Designing a nanobody against a Coriobacteriales flavodoxin

How does a binder cover nonpolar side chains that lie among charged ones? That is the problem at this site on a flavodoxin from Coriobacteriales, where leucines and alanines sit beside lysines, arginine and aspartates. Burying nonpolar surface is generally favorable, but polar groups stripped of water need new partners.

Target sequence: MAKALVAYFSASGTTKRVAKRLAKAAGADLFRIEPEVPYTSADLNWRDRQSRTTKEKNDHSIRLALKGAVLDVSGYDVVYVGFPIWWYTSPNIVNTFLESADFSGKTIVPFATSGGNNAAASSCDLTPSAPGAQGEPGVFLNGATDARLVKLVQQYA

Starting nanobody: QVQLVESGGGLVQAGGSLRLSCAASGRTFSTSAVAWFRQAPGKEREFVAAVFRLGGTAYADSVKGRFTISRDNAKNTVFLQMNSLKPEDTAVYYCAANEFVFNIDSPEDYEYWGQGTQVTVSS

Predicted complex (target, then binder):
Amino acid sequence: MAKALVAYFSASGTTKRVAKRLAKAAGADLFRIEPEVPYTSADLNWRDRQSRTTKEKNDHSIRLALKGAVLDVSGYDVVYVGFPIWWYTSPNIVNTFLESADFSGKTIVPFATSGGNNAAASSCDLTPSAPGAQGEPGVFLNGATDARLVKLVQQYA
Amino acid sequence: QVQLVESGGGLVQAGGSLRLSCAASGRTFSTSAVAWFRQAPGKEREFVAAVFRLGGTAYADSVKGRFTISRDNAKNTVFLQMNSLKPEDTAVYYCAANEFVFNIDSPEDYEYWGQGTQVTVSS
Repeated sequence: MAKALVAYFSASGTTKRVAKRLAKAAGADLFRIEPEVPYTSADLNWRDRQSRTTKEKNDHSIRLALKGAVLDVSGYDVVYVGFPIWWYTSPNIVNTFLESADFSGKTIVPFATSGGNNAAASSCDLTPSAPGAQGEPGVFLNGATDARLVKLVQQYA
Repeated sequence: QVQLVESGGGLVQAGGSLRLSCAASGRTFSTSAVAWFRQAPGKEREFVAAVFRLGGTAYADSVKGRFTISRDNAKNTVFLQMNSLKPEDTAVYYCAANEFVFNIDSPEDYEYWGQGTQVTVSS
């Protein structure tokens, strides 16, 4: 039986709520991806061209330091990676997480929430940050029913 | 109704080793995340290590490579093997558990706590 991890970054709580439900459906462990320097309201102001998130969106080479515990991923077969879509792409902290450990041989399933759609979610390509992993098309899970979450989990069981 | 009891603390010289145990009663650990925290006098409680329900582990940077957390579900017990101990490891060590944890390094996410066991590392 595949051992699953749900790793997620959440700014507003939407991704957190979906990640919890997905972890329960998968019987998975749950891990919060957290930047060492937390985002403030000013940082999240997309109308400010000098805000932290605006700078991060405009330079996808930026990597943010992770806060907290060092996770050992070696025992997981499937890793669901959850995030809000920011400007039709994943936040850079997600790339930092994937680069912080060896995901080779694992299946990576991105899932997205917030203002995106299935097309935006499926176009998020995280595989450059997880060399040797089997990258799967991302899925958009806003409003997902428990039945849809179970179906997704069964696909990668 | 869950009770957690730590044991294995004591006095040890720098460079030495100790093995802490956390035993649970009234409820099985097999469905819980379990963590060790520590608190030195006058300091905030800080995360040391956790073992997840599926056996994944996480460590504070300051202990990685020196400490190993493990679980034995048959004995309903979690262990913390502490090697290469340093005087800055001196603290009361607490075992904590919850069925589901969002932030593994946040004491607020843990519902059940033991009373603690003292670890003292002399120079």

Every structure and binding outcome here comes from computation, not experiment. Numbering is sequential along each chain and follows no antibody scheme.

The binder starts out using two loops, CDR2 and CDR3. In CDR2, F52 rests against target D29 and L71, while the backbones of L54 and T57 hydrogen bond to target D29 and D72, respectively. In CDR3, F100 and F102 lie over target K20 and L30, and N103 hydrogen bonds to target R32. Each step makes one substitution in the best design so far and is judged against it.

1. If F52I were adopted in CDR2, would it be worth keeping for binding? Prediction: No, binding declines sharply. The phenylalanine lies against target D29 and L71, but with isoleucine the binder cannot be placed reliably, so there are no new contacts to read. Being nonpolar is apparently not enough here. F52 stays.

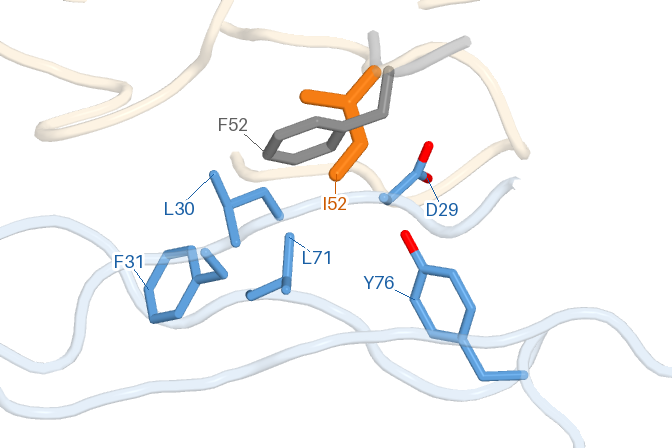
F52I is shown with the old side chain in gray, the new one in orange, and target residues including D29 and L71 in blue. The close-ups each come from a single predicted structure, whose polar contacts are dashed; the description keeps to bonds found in a majority of the models.

2. Suppose G56A were swapped into CDR2. Would that be an upgrade for binding? Prediction: No, a downgrade. Glycine only grazes target D29, D72 and Y76, and the alanine variant has no dependable modelled position. The added methyl may crowd the loop or alter its turn with no polar contact to compensate. G56 stays.

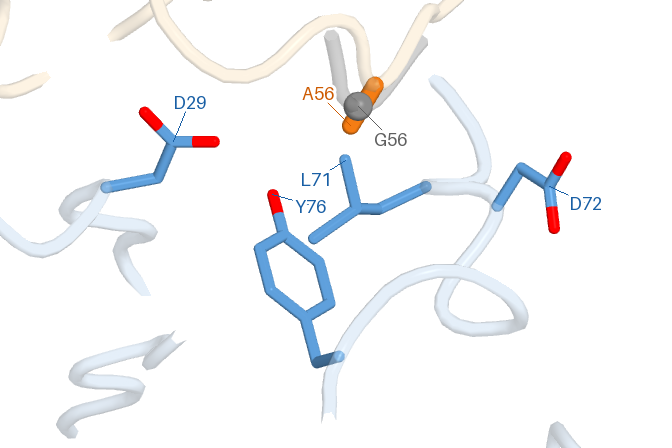
G56A is shown with target D29, L71, D72 and Y76.

3. Does N103D, in CDR3, improve complementarity with the target? Prediction: No, binding is essentially unchanged. The hydrogen bond to target R32 becomes a salt bridge, while binder F100 loses contact with target K20. The charge pair may do little more than repay the cost of shedding water. The substitution is not kept.

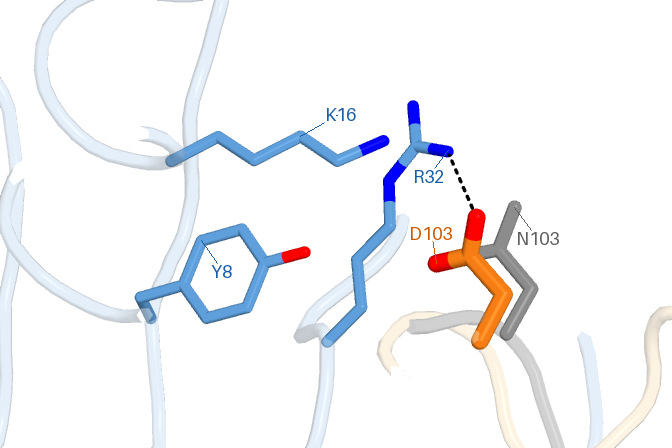
N103D is shown with target Y8, K16 and R32.

4. Good or bad for binding: Y59L, in CDR2? Prediction: Neither good nor bad. Tyrosine brushes target A69 and V70, whereas leucine's backbone hydrogen bonds to the backbone of V70. That bond does not involve the side chain, which seems to matter little here. Y59 stays.

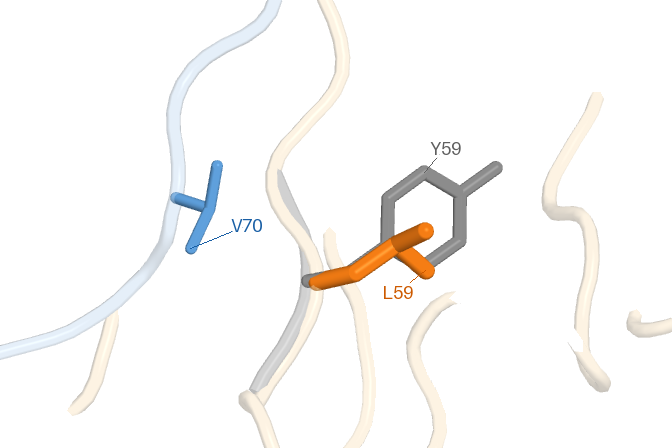
Y59L is shown with target V70.

5. If N103Y were adopted in CDR3, would it be worth keeping? Prediction: Not especially; binding barely changes. Tyrosine hydrogen bonds to target R32, as asparagine does, and also lies against it. Asparagine, aspartate and tyrosine fare alike, suggesting that this arginine accepts several polar partners. N103 stays.

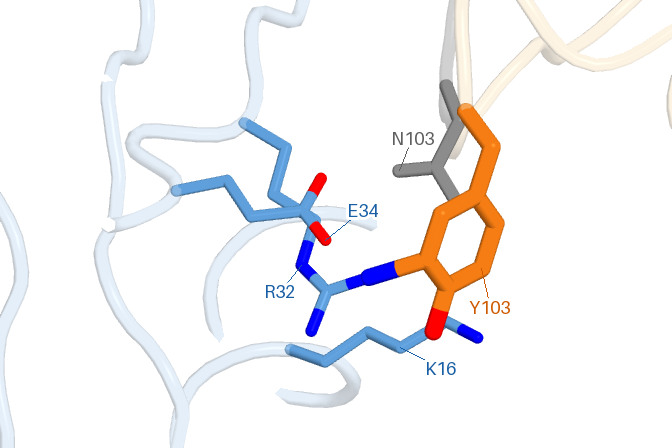
N103Y is shown with target K16, R32 and E34.

6. Suppose CDR3 carried V101Y. Would that be an upgrade? Prediction: No, more of a wash. Valine hardly reaches target L30, while tyrosine settles against both L30 and K16. However, binder F100 loses target K20 and L30, and binder F102 loses target K16. The new ring seems to gain contact at its neighbors' expense, and it is not kept.

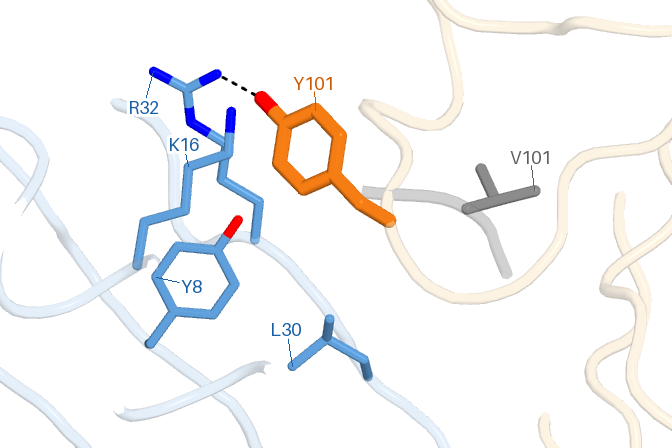
V101Y is shown with target Y8, K16, L30 and R32.

7. Does F52S, in CDR2, improve the fit to the target? Prediction: No, binding worsens greatly. The ring that covers target D29 and L71 is gone, and no trustworthy arrangement of the complex emerges. Serine is probably too small and polar to replace it. F52 stays.

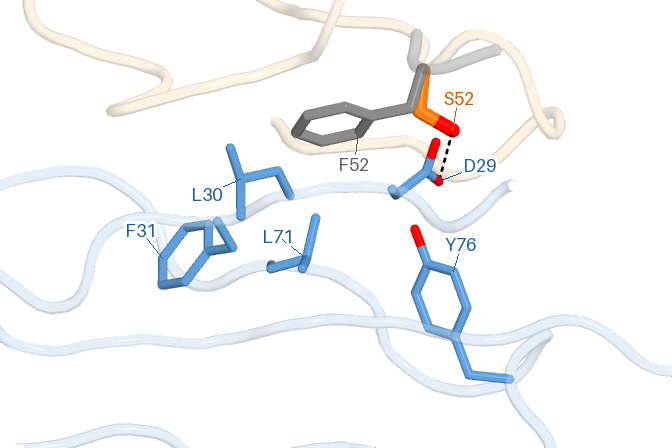
F52S is shown with target D29, L30, F31, L71 and Y76.

8. Good or bad for binding: I104P, in CDR3? Prediction: Neither. Isoleucine contacts target A69, while proline contacts target F31. The backbones of binder R53 and F102 gain hydrogen bonds to target D29 and R32, respectively, and the contacts do not explain why this brings no clear benefit. The starting nanobody is still the best design so far.

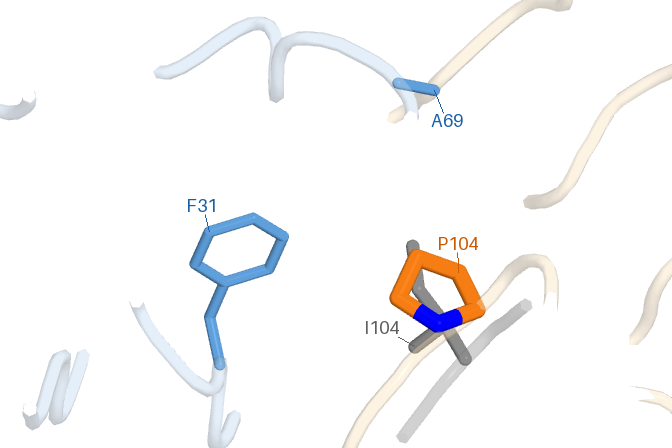
I104P is shown with target F31 and A69.

9. If F102Y were adopted in CDR3, would it be worth keeping? Prediction: Yes, binding improves with it. Tyrosine preserves the ring's contacts with target K16, K20 and L30, and its backbone gains a hydrogen bond to target Y8. A ring with a polar tip plausibly suits lysines, whose hydrocarbon stems end in a charge. F102Y is carried forward.

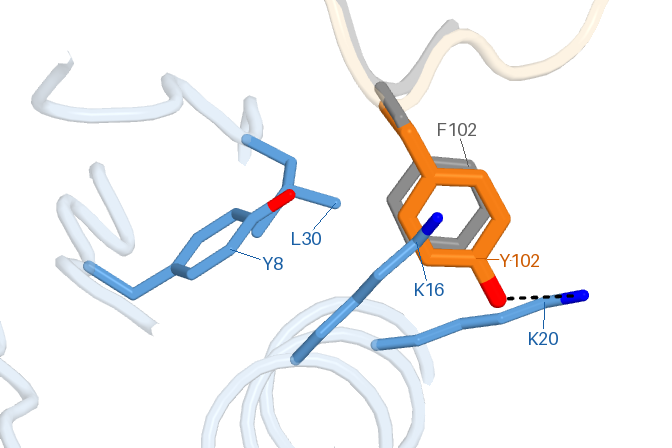
F102Y is shown with target Y8, K16, K20 and L30.

10. Suppose F52L were swapped into CDR2. Would that be an upgrade? Prediction: Yes, a large upgrade. Leucine meets target D29 and L71 just as phenylalanine does. Nearby, binder L54 gains contact with target K3, and the backbone of binder G56 hydrogen bonds to target Y76. Binder Y59 and K64 lose interactions with target V70, and binder N103 no longer lies against target R32. Leucine may let CDR2 seat better while still covering the patch. Its isomer isoleucine branches nearer the backbone and fares badly, so shape probably matters. F52L joins F102Y in the best design so far.

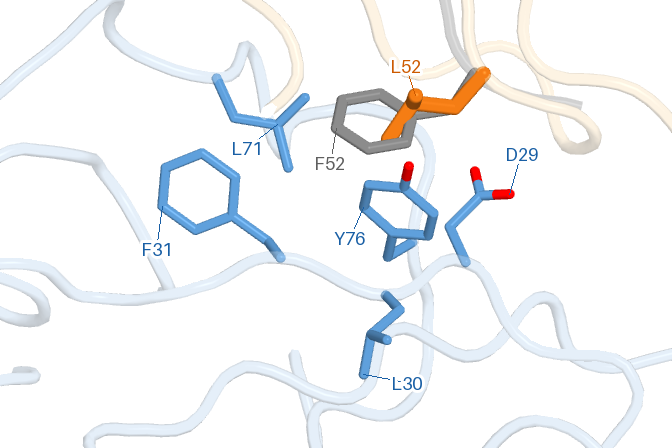
F52L is shown with target D29, L30, F31, L71 and Y76.

11. Does G56S, in CDR2, improve complementarity at the interface? Prediction: No, binding is about the same. In place of glycine's backbone bond to target Y76, the serine side chain hydrogen bonds to Y76 and the backbone of target D72, and nestles against target L71 and Y76. These contacts may just offset the cost of fitting in a side chain. G56 stays.

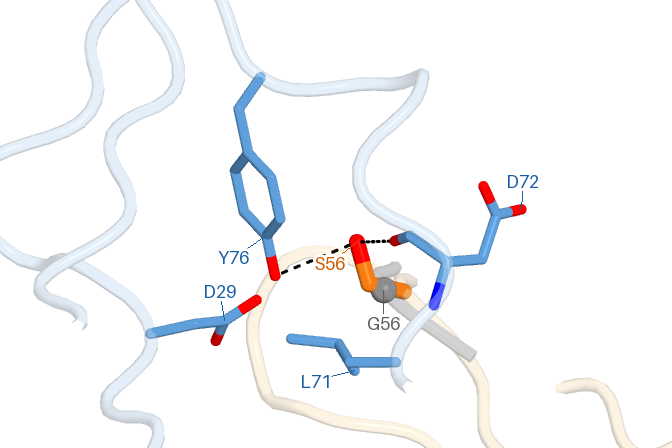
G56S is shown with target D29, L71, D72 and Y76.

12. Good or bad for binding: T57F, in CDR2? Prediction: Bad. The backbone hydrogen bond with target D72 survives, and the new ring presses against that aspartate. A likely cost is that phenylalanine screens the carboxylate from water without offering it a polar partner. T57 stays.

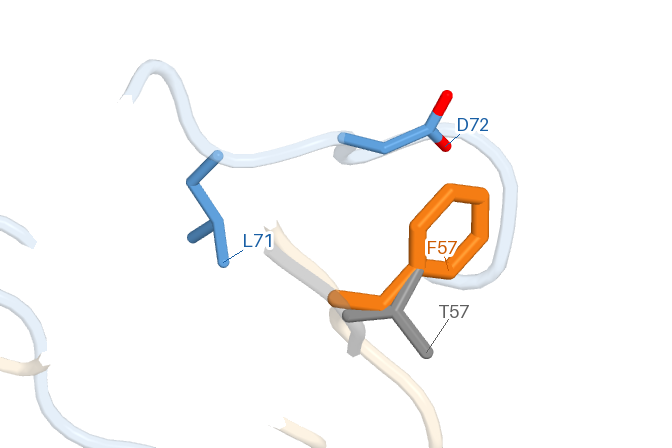
T57F is shown with target L71 and D72.

13. If Y102R were adopted in CDR3, would it be worth keeping? Prediction: No, binding declines steeply. Tyrosine lies against target Y8, K16, K20 and L30. Arginine instead lies against target R32, with its positive charge near both R32 and K16. Repulsion and the loss of the ring probably outweigh new contacts from binder N103 to target E34 and binder D105 to target G68. Binder L54 also loses target K3. Y102 stays.

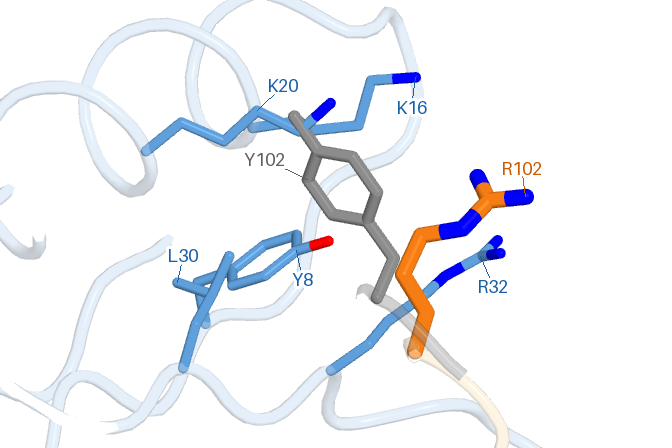
Y102R is shown with target Y8, K16, K20, L30 and R32.

14. Suppose CDR2 carried G56P. Would that be an upgrade? Prediction: No, a severe downgrade. Proline touches target Y76 but loses glycine's backbone hydrogen bond to it. Proline has no amide hydrogen and restricts backbone angles, either of which could hurt this loop. New contacts from binder L54 to target K3 and binder N103 to target R32 do not compensate. G56 stays.

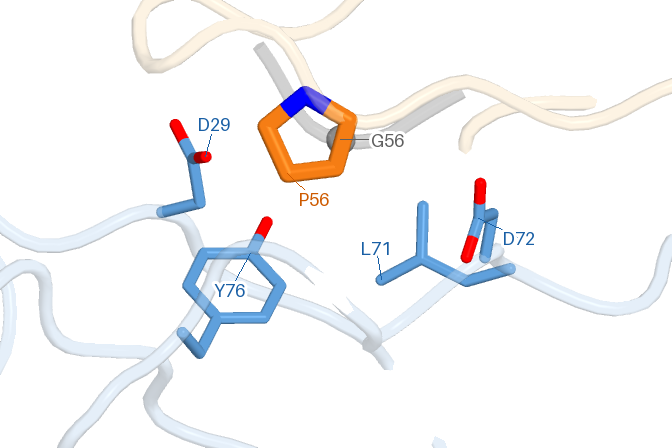
G56P is shown with target D29, L71, D72 and Y76.

15. Does V101M, in CDR3, improve the fit to the target? Prediction: No, binding worsens greatly. Valine skims target L30, and methionine makes only glancing contact with L30, F31 and R32. Binder Y102 gains a hydrogen bond to target K20 but leaves L30. Disturbing that neighbor may contribute, though the contacts do not account for so large a drop. The substitution is not kept.

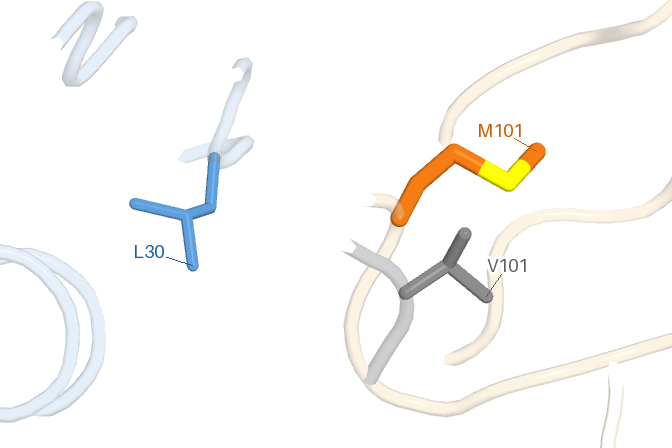
V101M is shown with target L30.

16. Good or bad for binding: V101P, in CDR3? Prediction: Good. Valine's faint touch on target L30 disappears, and proline makes no lasting target contact. Binder Y102 now lies against target R32 and hydrogen bonds to it, giving up its packing with target Y8. Binder L54 and G56 lose interactions with target Y76. The benefit is presumably indirect, with proline holding CDR3 in a useful shape that valine, tyrosine and methionine do not enforce. V101P is carried forward with F52L and F102Y.

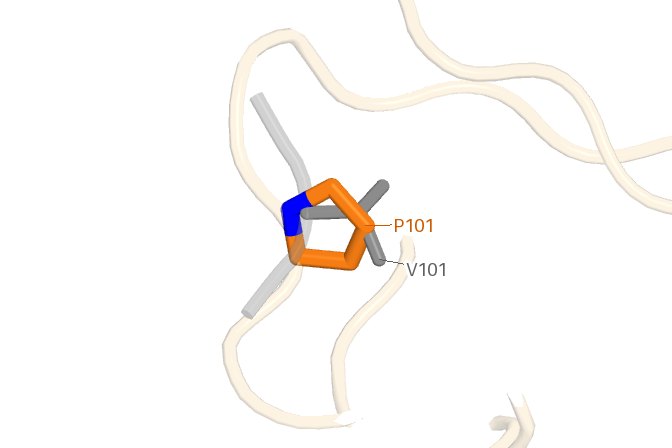
V101P is shown with no target residue near enough to be drawn.

17. If L54W were adopted in CDR2, would it be worth keeping? Prediction: Not especially; binding barely changes. Tryptophan retains leucine's contacts with target K3, A28 and D29, reaches target Y76, and hydrogen bonds to the backbone of target G27, as binder R53 now does too. Meanwhile binder Y102 trades target R32 for K20 and L30, and binder F100 loses target L30. Gains and losses appear to cancel. L54 stays.

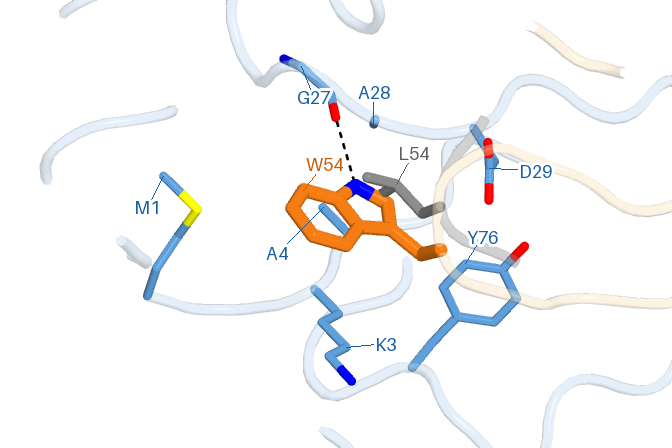
L54W is shown with target residues including K3, G27, A28, D29 and Y76.

18. Suppose R53N were swapped into CDR2. Would that be an upgrade? Prediction: No, more of a wash. Asparagine gives up arginine's contact with target G27 but keeps the backbone hydrogen bond to target D29. Binder L54 and G56 regain target Y76, while binder D105 stops resting against target A69. The backbone may matter more than the side chain here. R53 stays.

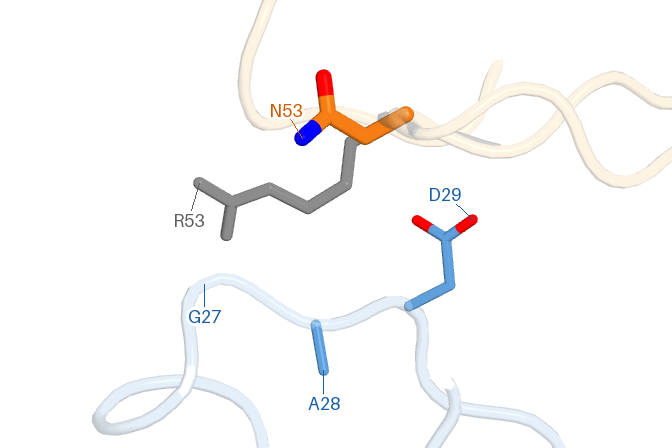
R53N is shown with target G27, A28 and D29.

The best design overall carries F52L, V101P and F102Y. It is predicted to bind far better than the starting nanobody, and its interface is modelled with confidence.

Final sequence: QVQLVESGGGLVQAGGSLRLSCAASGRTFSTSAVAWFRQAPGKEREFVAAVLRLGGTAYADSVKGRFTISRDNAKNTVFLQMNSLKPEDTAVYYCAANEFPYNIDSPEDYEYWGQGTQVTVSS

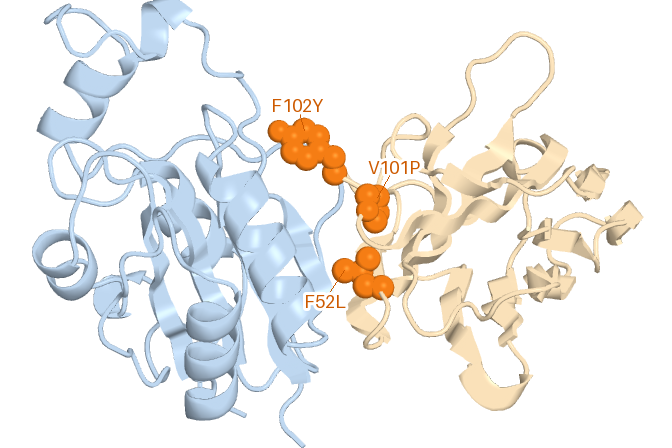
The whole final complex is shown with the target in pale blue, the binder in pale orange, and the side chains changed by F52L, V101P and F102Y as orange spheres.

What does this target want from a binder? In CDR2, the predictions favor a nonpolar side chain of suitable shape at position 52, against target D29 and L71. Leucine does best, ahead of phenylalanine. Around it, the backbones of binder R53 and L54 hydrogen bond to target D29, and that of T57 to target D72. Position 56 accepts glycine or serine.

In CDR3, the predictions favor tyrosine at 102, against target K16 and R32, preceded by a proline that probably shapes the loop. Position 103 accepts several polar partners for target R32. Binder I104 meets target F31, F100 covers target K20, A23, K24 and L30, and D105 joins framework F47 at target A69, although no step tests F100, D105 or F47.

The predictions argue against isoleucine or serine at binder position 52, alanine or proline at 56, phenylalanine at 57, methionine at 101, and a positive charge at 102. They give little reward for merely adding contacts, since a larger side chain can cost other binder residues theirs.